Biochemist: One glutamine on a strand of the target touches both the second and third helices of this minibinder. The target is a PepSY domain-containing protein from Actinomycetes.

Its sequence is: MKAIEAAAGALPDGKVFDVEHANDGWEIKVASNGQEHKVRVSRDGARILGKQQTAKPSDDLAKAEQASVDAVKALRSAQQRQPGELDEMEIDRAADGTVVWEVGLRDGTATEHEVIVDAKTGEVR

The starting binder is: SEEENLEKLRAAVIALFEEARKAYEDYEKGNGAKDNPDIKEMYDFLTEQFAEAMDEGGSEASFKDLQENASDFIKEVKKLLSQ

The predicted pose of the binder on its target:
């Protein structure tokens, strides 16, 4: 995903942990040097439209630091299970306490399919 | 003091955001032949981040980023309007 790679590259050692649509573009949260940033990326992923360190980082920052599997790898694994275009994805904590990626994919219908990827192993659950 | 610096940054951000708002208004008035979806998206992002900082409070780093984002936006819009 071009937008994910662009956002990660916009910050030192950037690690993407949240991807959402924002208007006609993407809003991506990136962990860098222990700080949370929001990065707005154009729809085609070609341009960084703004990047902003948040004043109050979310609880997800700590979860992002525990992940061994990056967003691109998690997205590819999820798409192998469920073909579709990325709608949104985020790091989260599963009921068993493990850190997972929640990946939302759309296959051209109105239905979003959620795929869970283990953030340490990369296994689809 | 850190508190005095933060208040100065906050005031500067508020003033700069008002400049950004006026620049965007000028862009919209004159932009019939200058359709650029990136400008609207940049403005939307700036507006959202400004609102969050005013509602939740800001840090020195977040206010400096807001200043940078607002300044970059204003510069780009003024450049487009002068073409």
């Amino acid at each position: 995903m071009k937008a994910i790679e662009a956002a990660a590259g916009a910050l030192p050692d950037g690690k993407v942990f949240d991807v959402e649509h924002a208007n006609d573009g993407w809003e991506i949260k990136v962990a860098s040097n222990g700080q949370e940033h929001k990065v707005r990326v154009s729809r085609d992923g070609a341009r960084i439209l703004g990047k902003q360190q948040t004043a109050k980082p979310s609880d997800d920052l700590a979860k992002a630091e525990q992940a061994s599997v990056d967003a691109v790898k998690a997205l590819r694994s999820a798409q192998q299970r469920q073909p579709g275009e990325l709608d949104e994805m985020e790091i989260d904590r599963a009921a068993d306490g493990t850190v997972v990626w929640e990946v939302g994919l759309r296959d051209g219908t109105a239905t979003e399919h959620e795929v869970i990827v283990d953030a340490k192993t990369g296994e689809v659950r | 003091s850190e508190e005095e610096n933060l208040e100065k940054l906050r005031a500067a951000v508020i003033a700069l955001f008002e400049e950004a708002r006026k620049a965007y208004e000028d862009y919209e008035k004159g932009n019939g032949a200058k359709d650029n979806p990136d400008i609207k998206e940049m403005y939307d992002f700036l507006t959202e981040q400004f609102a969050e900082a005013m509602d939740e409070g800001g840090s020195e780093a977040s206010f400096k980023d807001l200043q940078e984002n607002a300044s970059d936006f204003i510069k780009e819009v003024k450049k487009l309007l002068s073409q």

Structural biologist: That is the target's Q52, which meets binder F45, Q49, D65, L66 and N69. Nearby, the target's K38, R40 and R47 pair with acidic binder residues. All the structures and binding effects here come from computation, not measurement.

Biochemist: What does D38S do in the binder's second helix?

Structural biologist: It is predicted to diminish binding sharply. Aspartate forms a salt bridge with target R47 and rests against L49. Serine only grazes them, the binder shifts, and its E41 loses the bridge to target R40. Serine may be too small to cover L49.

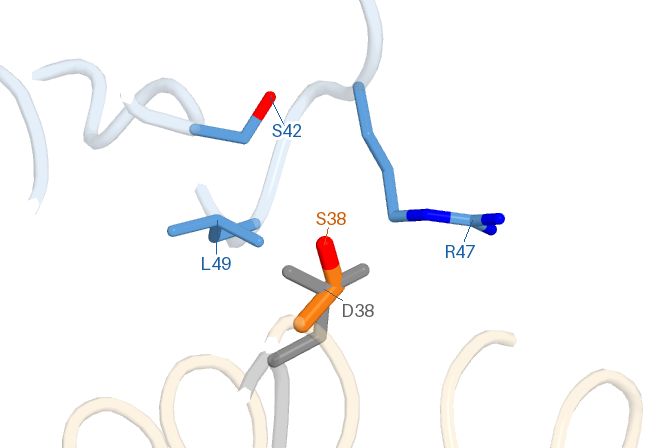
D38S near target S42, R47 and L49, with the old side chain gray, the new one orange and target residues blue. Each close-up shows one of several predicted models, with close polar atoms joined by dashes; the text goes by what most predictions agree on, which may be fewer bonds.

Biochemist: And E56Y, farther along that helix?

Structural biologist: The modelled interaction gets stronger. Glutamate has no lasting target contact, whereas tyrosine lies against target K56, plausibly because a ring suits lysine's long hydrocarbon stem. This variant becomes the parent sequence, the best so far and the basis for further replacements.

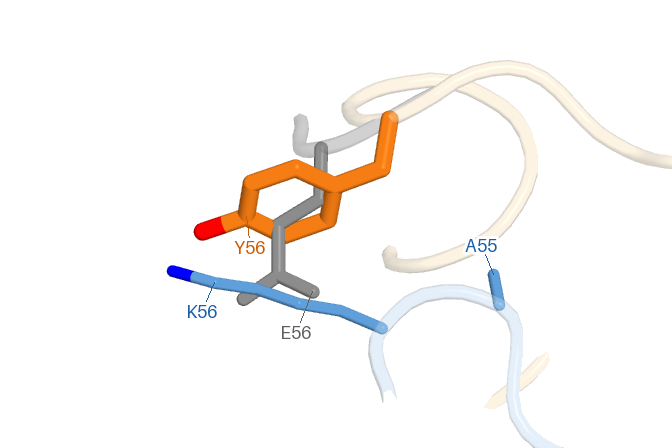
E56Y beside target A55 and K56.

Biochemist: What about S62V, in the third helix?

Structural biologist: It is expected to help. The backbone hydrogen bond to target Q52 survives, and valine's branched, nonpolar side chain adds packing against Q53 and A55, which may explain the gain. Binder Y56 also gains a hydrogen bond to target K56. V62 joins the parent sequence.

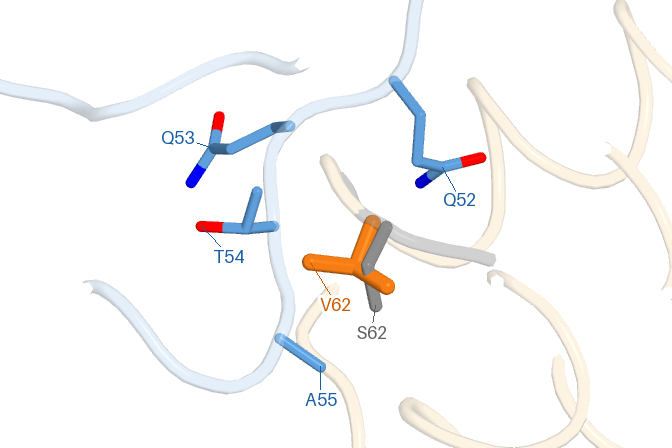
S62V with target Q52, Q53, T54 and A55.

Biochemist: Suppose F45Q and N69S come together?

Structural biologist: That variant is far less likely to bind, by the model. In the parent sequence, F45 nestles among target K38, R40, G50, K51 and Q52, while N69 hydrogen-bonds to Q52 and the K51 backbone. The variant has no reliable placement, so its contacts are unknown. Losing the ring or shortening the polar side chain could each matter.

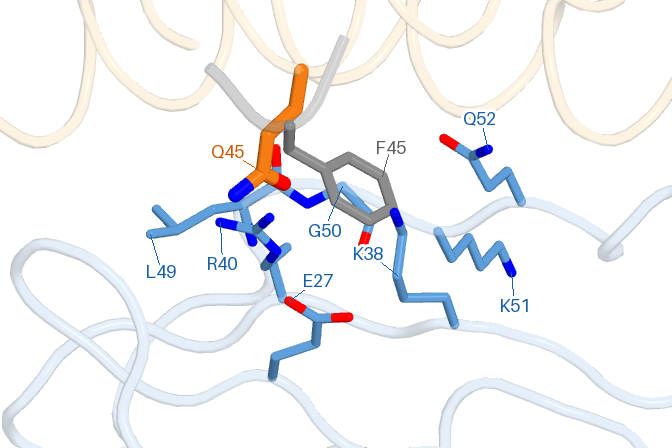
F45Q amid target K38, R40, G50, K51 and Q52.

Biochemist: How does V62T with N69W fare?

Structural biologist: The pair is predicted to destabilize the complex greatly. Threonine retains the backbone bond to target Q52 and touches A55, but loses Q53. Tryptophan spreads over target I48 through K51 and keeps the K51 backbone bond, but gives up the bond to Q52. Extra surface apparently cannot compensate, though neither replacement can be blamed separately.

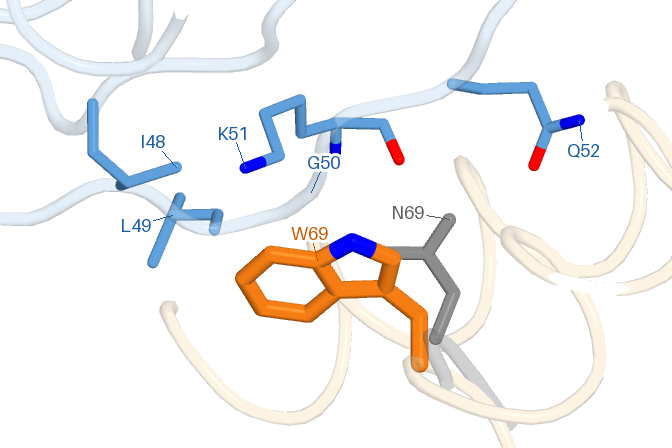
N69W along target I48, L49, G50, K51 and Q52.

Biochemist: And Q49N, in the second helix?

Structural biologist: Predicted binding stays about level. The shorter amide still leans on target Q52 and adds a hydrogen bond to K38, without evident benefit. The parent sequence keeps Q49.

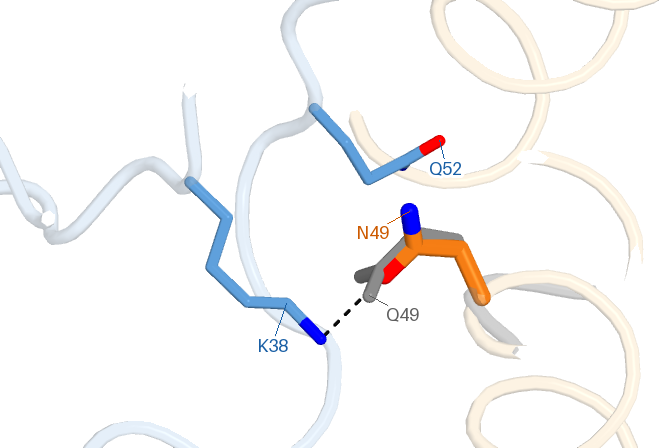
Q49N with target K38 and Q52.

Biochemist: What happens with E48K and D65I?

Structural biologist: Together they are expected to hurt. Binder E48 bridges to target R40, despite lying near the like-charged E27; lysine holds no stable contact. Binder D65 touches target Q52 and hydrogen-bonds to the Q53 backbone; isoleucine instead meets K51, and the binder moves. Either lost polar link could be responsible.

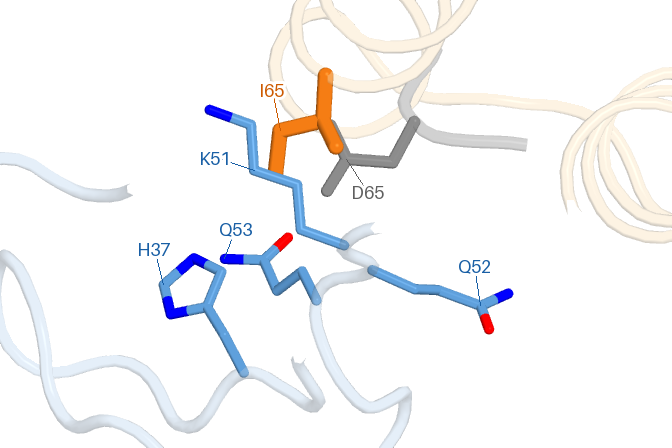
D65I near target H37, K51, Q52 and Q53.

Biochemist: And E52K with D65M?

Structural biologist: The modelled interaction gets much weaker. Binder E52 bonds to the backbone of target A55 and lies against K56. Lysine loses both, perhaps repelled by the positive charges nearby. Methionine touches target H37, K51 and Q52, but its side chain cannot replace the bond to Q53. The binder shifts too, and the individual effects remain unresolved.

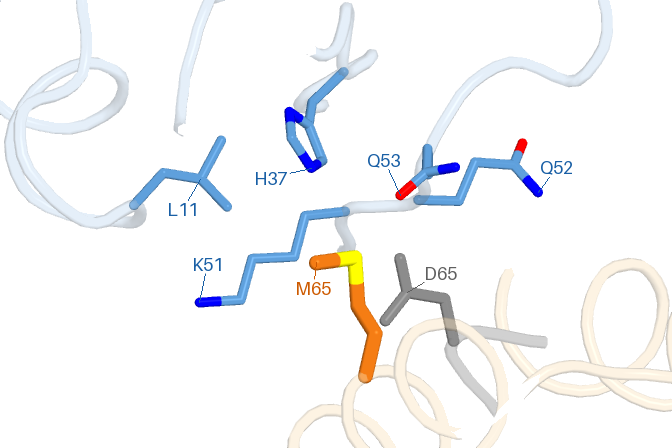
D65M with target H37, K51, Q52 and Q53.

Biochemist: What about S59N, in the loop between those helices?

Structural biologist: The prediction hardly moves. Either residue only brushes target Q53, and the parent sequence stands.

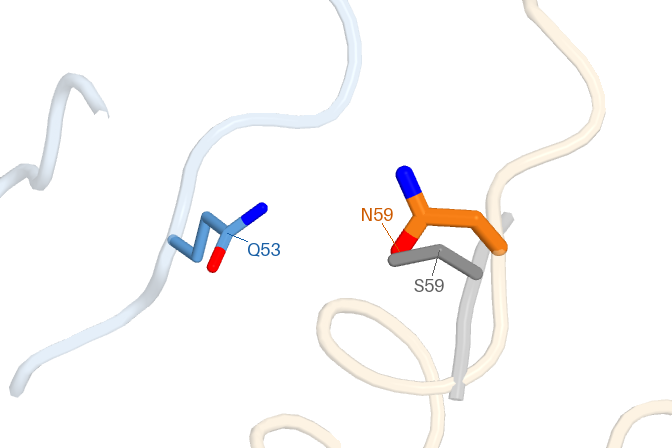
S59N near target Q53.

Biochemist: And A61Q, in the third helix?

Structural biologist: It is expected neither to help nor to hurt. Glutamine reaches target Q53, which alanine scarcely meets, but that contact seems to add little. A61 stays.

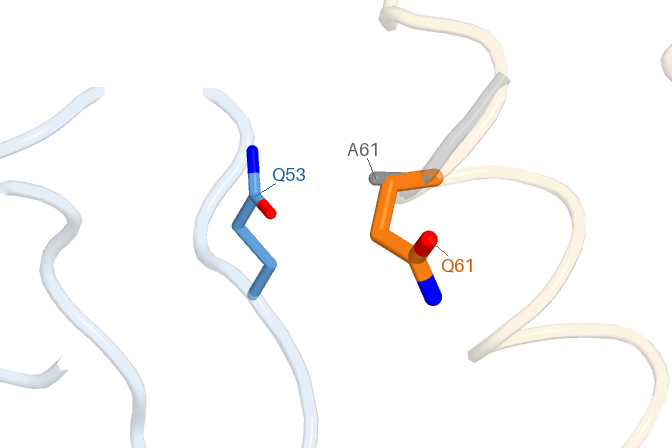
A61Q beside target Q53.

Biochemist: What does D65L do alone?

Structural biologist: It is predicted to diminish binding. Leucine touches target Q53 but loses aspartate's hydrogen bond to that backbone and its packing on Q52. With the replacement isolated, this suggests the position prefers a hydrogen-bond acceptor to nonpolar bulk.

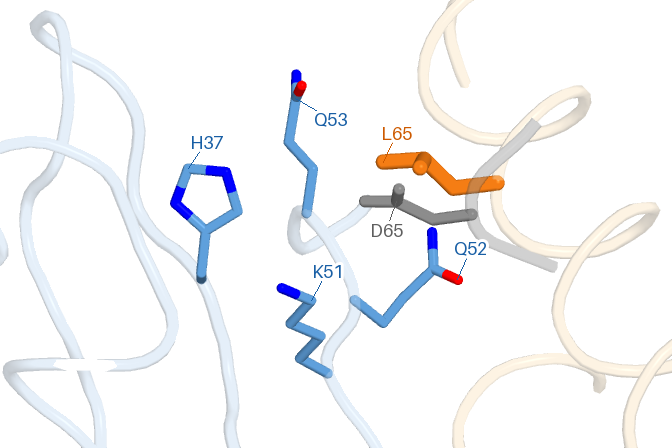
D65L among target H37, K51, Q52 and Q53.

Biochemist: How about E41Y with D65T?

Structural biologist: By the model, this variant is much less likely to bind. Binder E41 hydrogen-bonds to target N23 and the D24 backbone, and bridges to R40. Tyrosine trades those links for broad packing and a bond to the W26 backbone. Threonine preserves the Q53 backbone bond and adds one to Q52. Both replacements remove a negative charge, which might matter on this largely basic surface, but their effects cannot be separated.

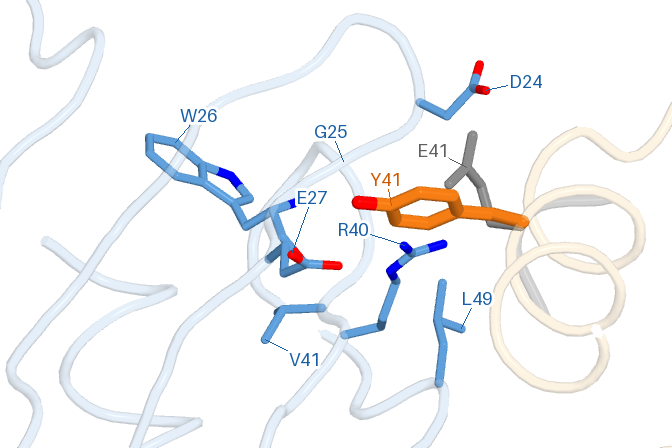
E41Y with target D24, G25, W26, R40 and L49.

Biochemist: And D44I with A53G, both in the second helix?

Structural biologist: Modelled binding is essentially unchanged. Before and after, binder position 44 only skims target N23 and R40, and position 53 skims A55. Neither replacement is kept.

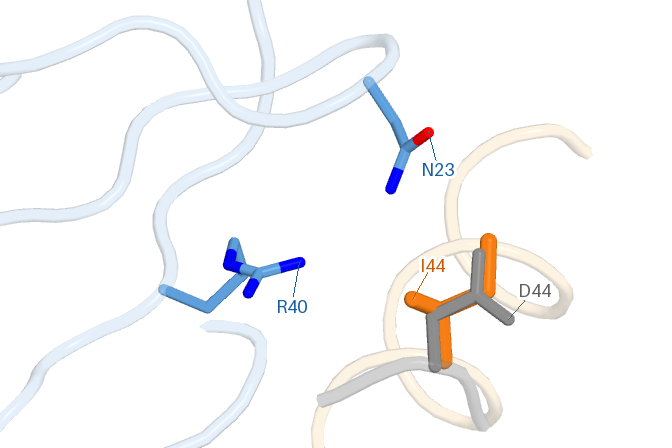
D44I near target N23 and R40.

Biochemist: What does G30K do in the first helix?

Structural biologist: It has no appreciable predicted effect. Neither residue makes sustained contact with the target, so G30 remains.

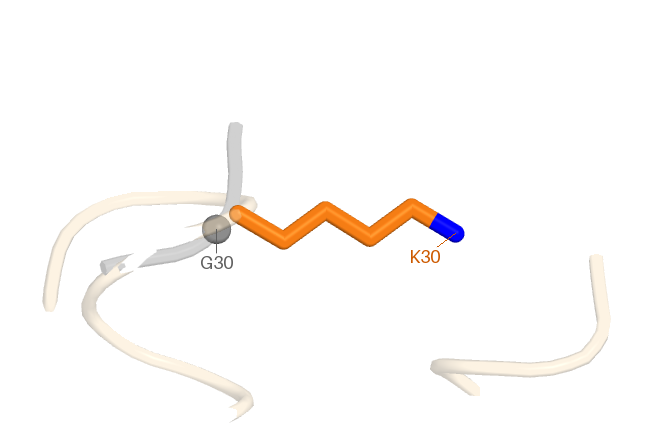
G30K, with no target residue close enough to draw.

Biochemist: And Y27F, in the same helix?

Structural biologist: The complex is predicted to be about as stable. Neither ring engages the target, so the hydroxyl seems unimportant there. The parent sequence retains Y27.

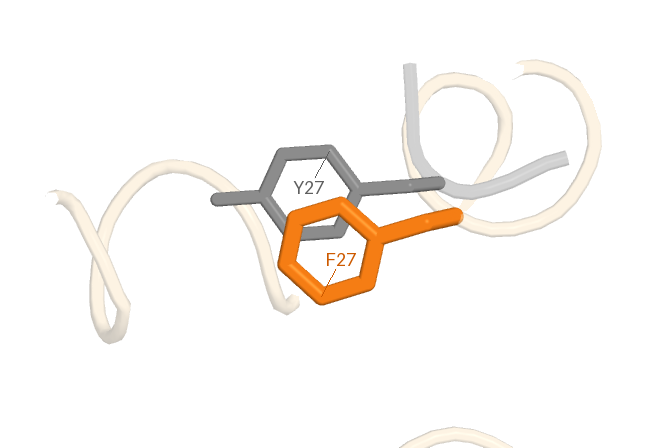
Y27F, with no target residue near enough to show.

Biochemist: What about D38I?

Structural biologist: The modelled interaction holds steady. Isoleucine gives up the salt bridge to target R47 but still packs against L49. Set beside serine, which loses both, this suggests that covering L49 can suffice without the charge. D38 stays.

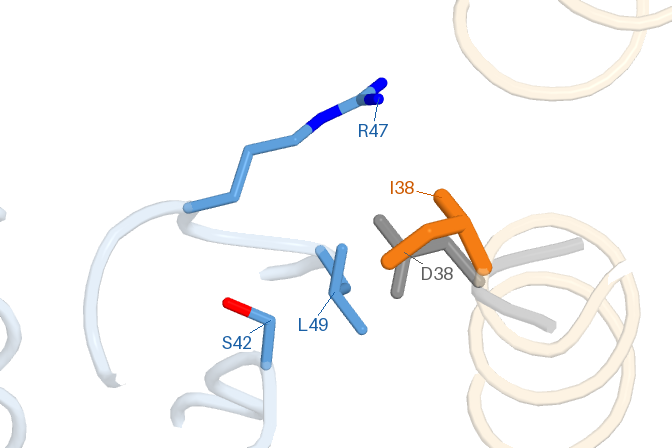
D38I with target S42, R47 and L49.

Biochemist: And K40V with E41D?

Structural biologist: The pair is predicted to boost binding and is carried forward. Binder position 40 barely reaches target N23 with either side chain. Aspartate at 41 loses the R40 bridge and the packing on N23 and L49, but keeps the hydrogen bonds to N23 and the D24 backbone, adding one to the G25 backbone. Binder D44 now bridges to target R40, and binder P37 meets target D24. The shorter acid may fit this turn better, though no variant separates the replacements.

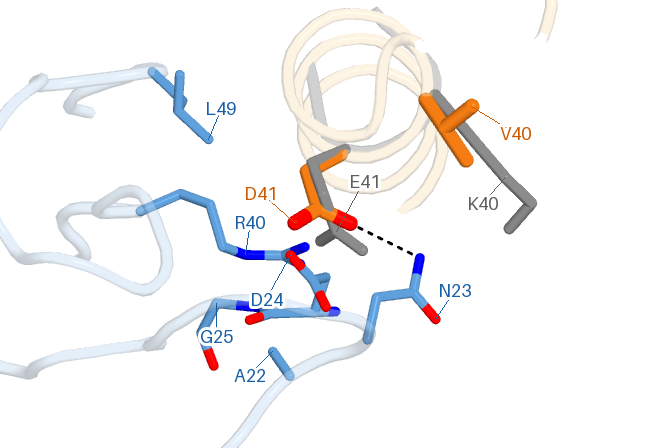
E41D and K40V near target N23, D24, G25, R40 and L49.

Biochemist: Which design comes out best overall?

Structural biologist: That one, combining K40V, E41D, E56Y and S62V. It is predicted to bind far better than the starting design, with a confidently modelled interface.

Its sequence is: SEEENLEKLRAAVIALFEEARKAYEDYEKGNGAKDNPDIVDMYDFLTEQFAEAMDYGGSEAVFKDLQENASDFIKEVKKLLSQ

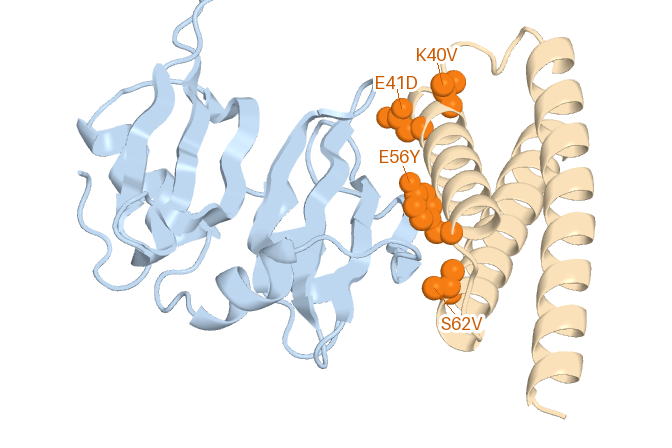
The final complex, with the target pale blue, the binder pale orange and side chains that differ from the start as orange spheres.

Biochemist: So what does this target want from a binder?

Structural biologist: The predictions favor packing along its exposed strand, surrounded by polar links. The best design puts aromatic F45 at the center and surrounds target Q52 with Q49, V62, D65, L66 and N69. Position 65 appears to need a hydrogen-bond acceptor, and an amide suits 69, although F45 and N69 are only changed in pairs. Tyrosine at 56 and valine at 62 are each expected to help, reaching target K56 and the Q53 and A55 patch, respectively.

Elsewhere, the model favors aspartate or isoleucine at binder position 38 to cover target L49, and a short acid at 41, seen together with V40, for the N23 to G25 turn. Acidic binder residues at 44, 48, 52 and 76 meet the target's R40, K56 and R47. The predictions argue against serine at 38 and nonpolar residues at 65 and, less certainly, against lysine at 48 or 52 and large rings at 41 or 69. Extra contact alone does not ensure better predicted binding.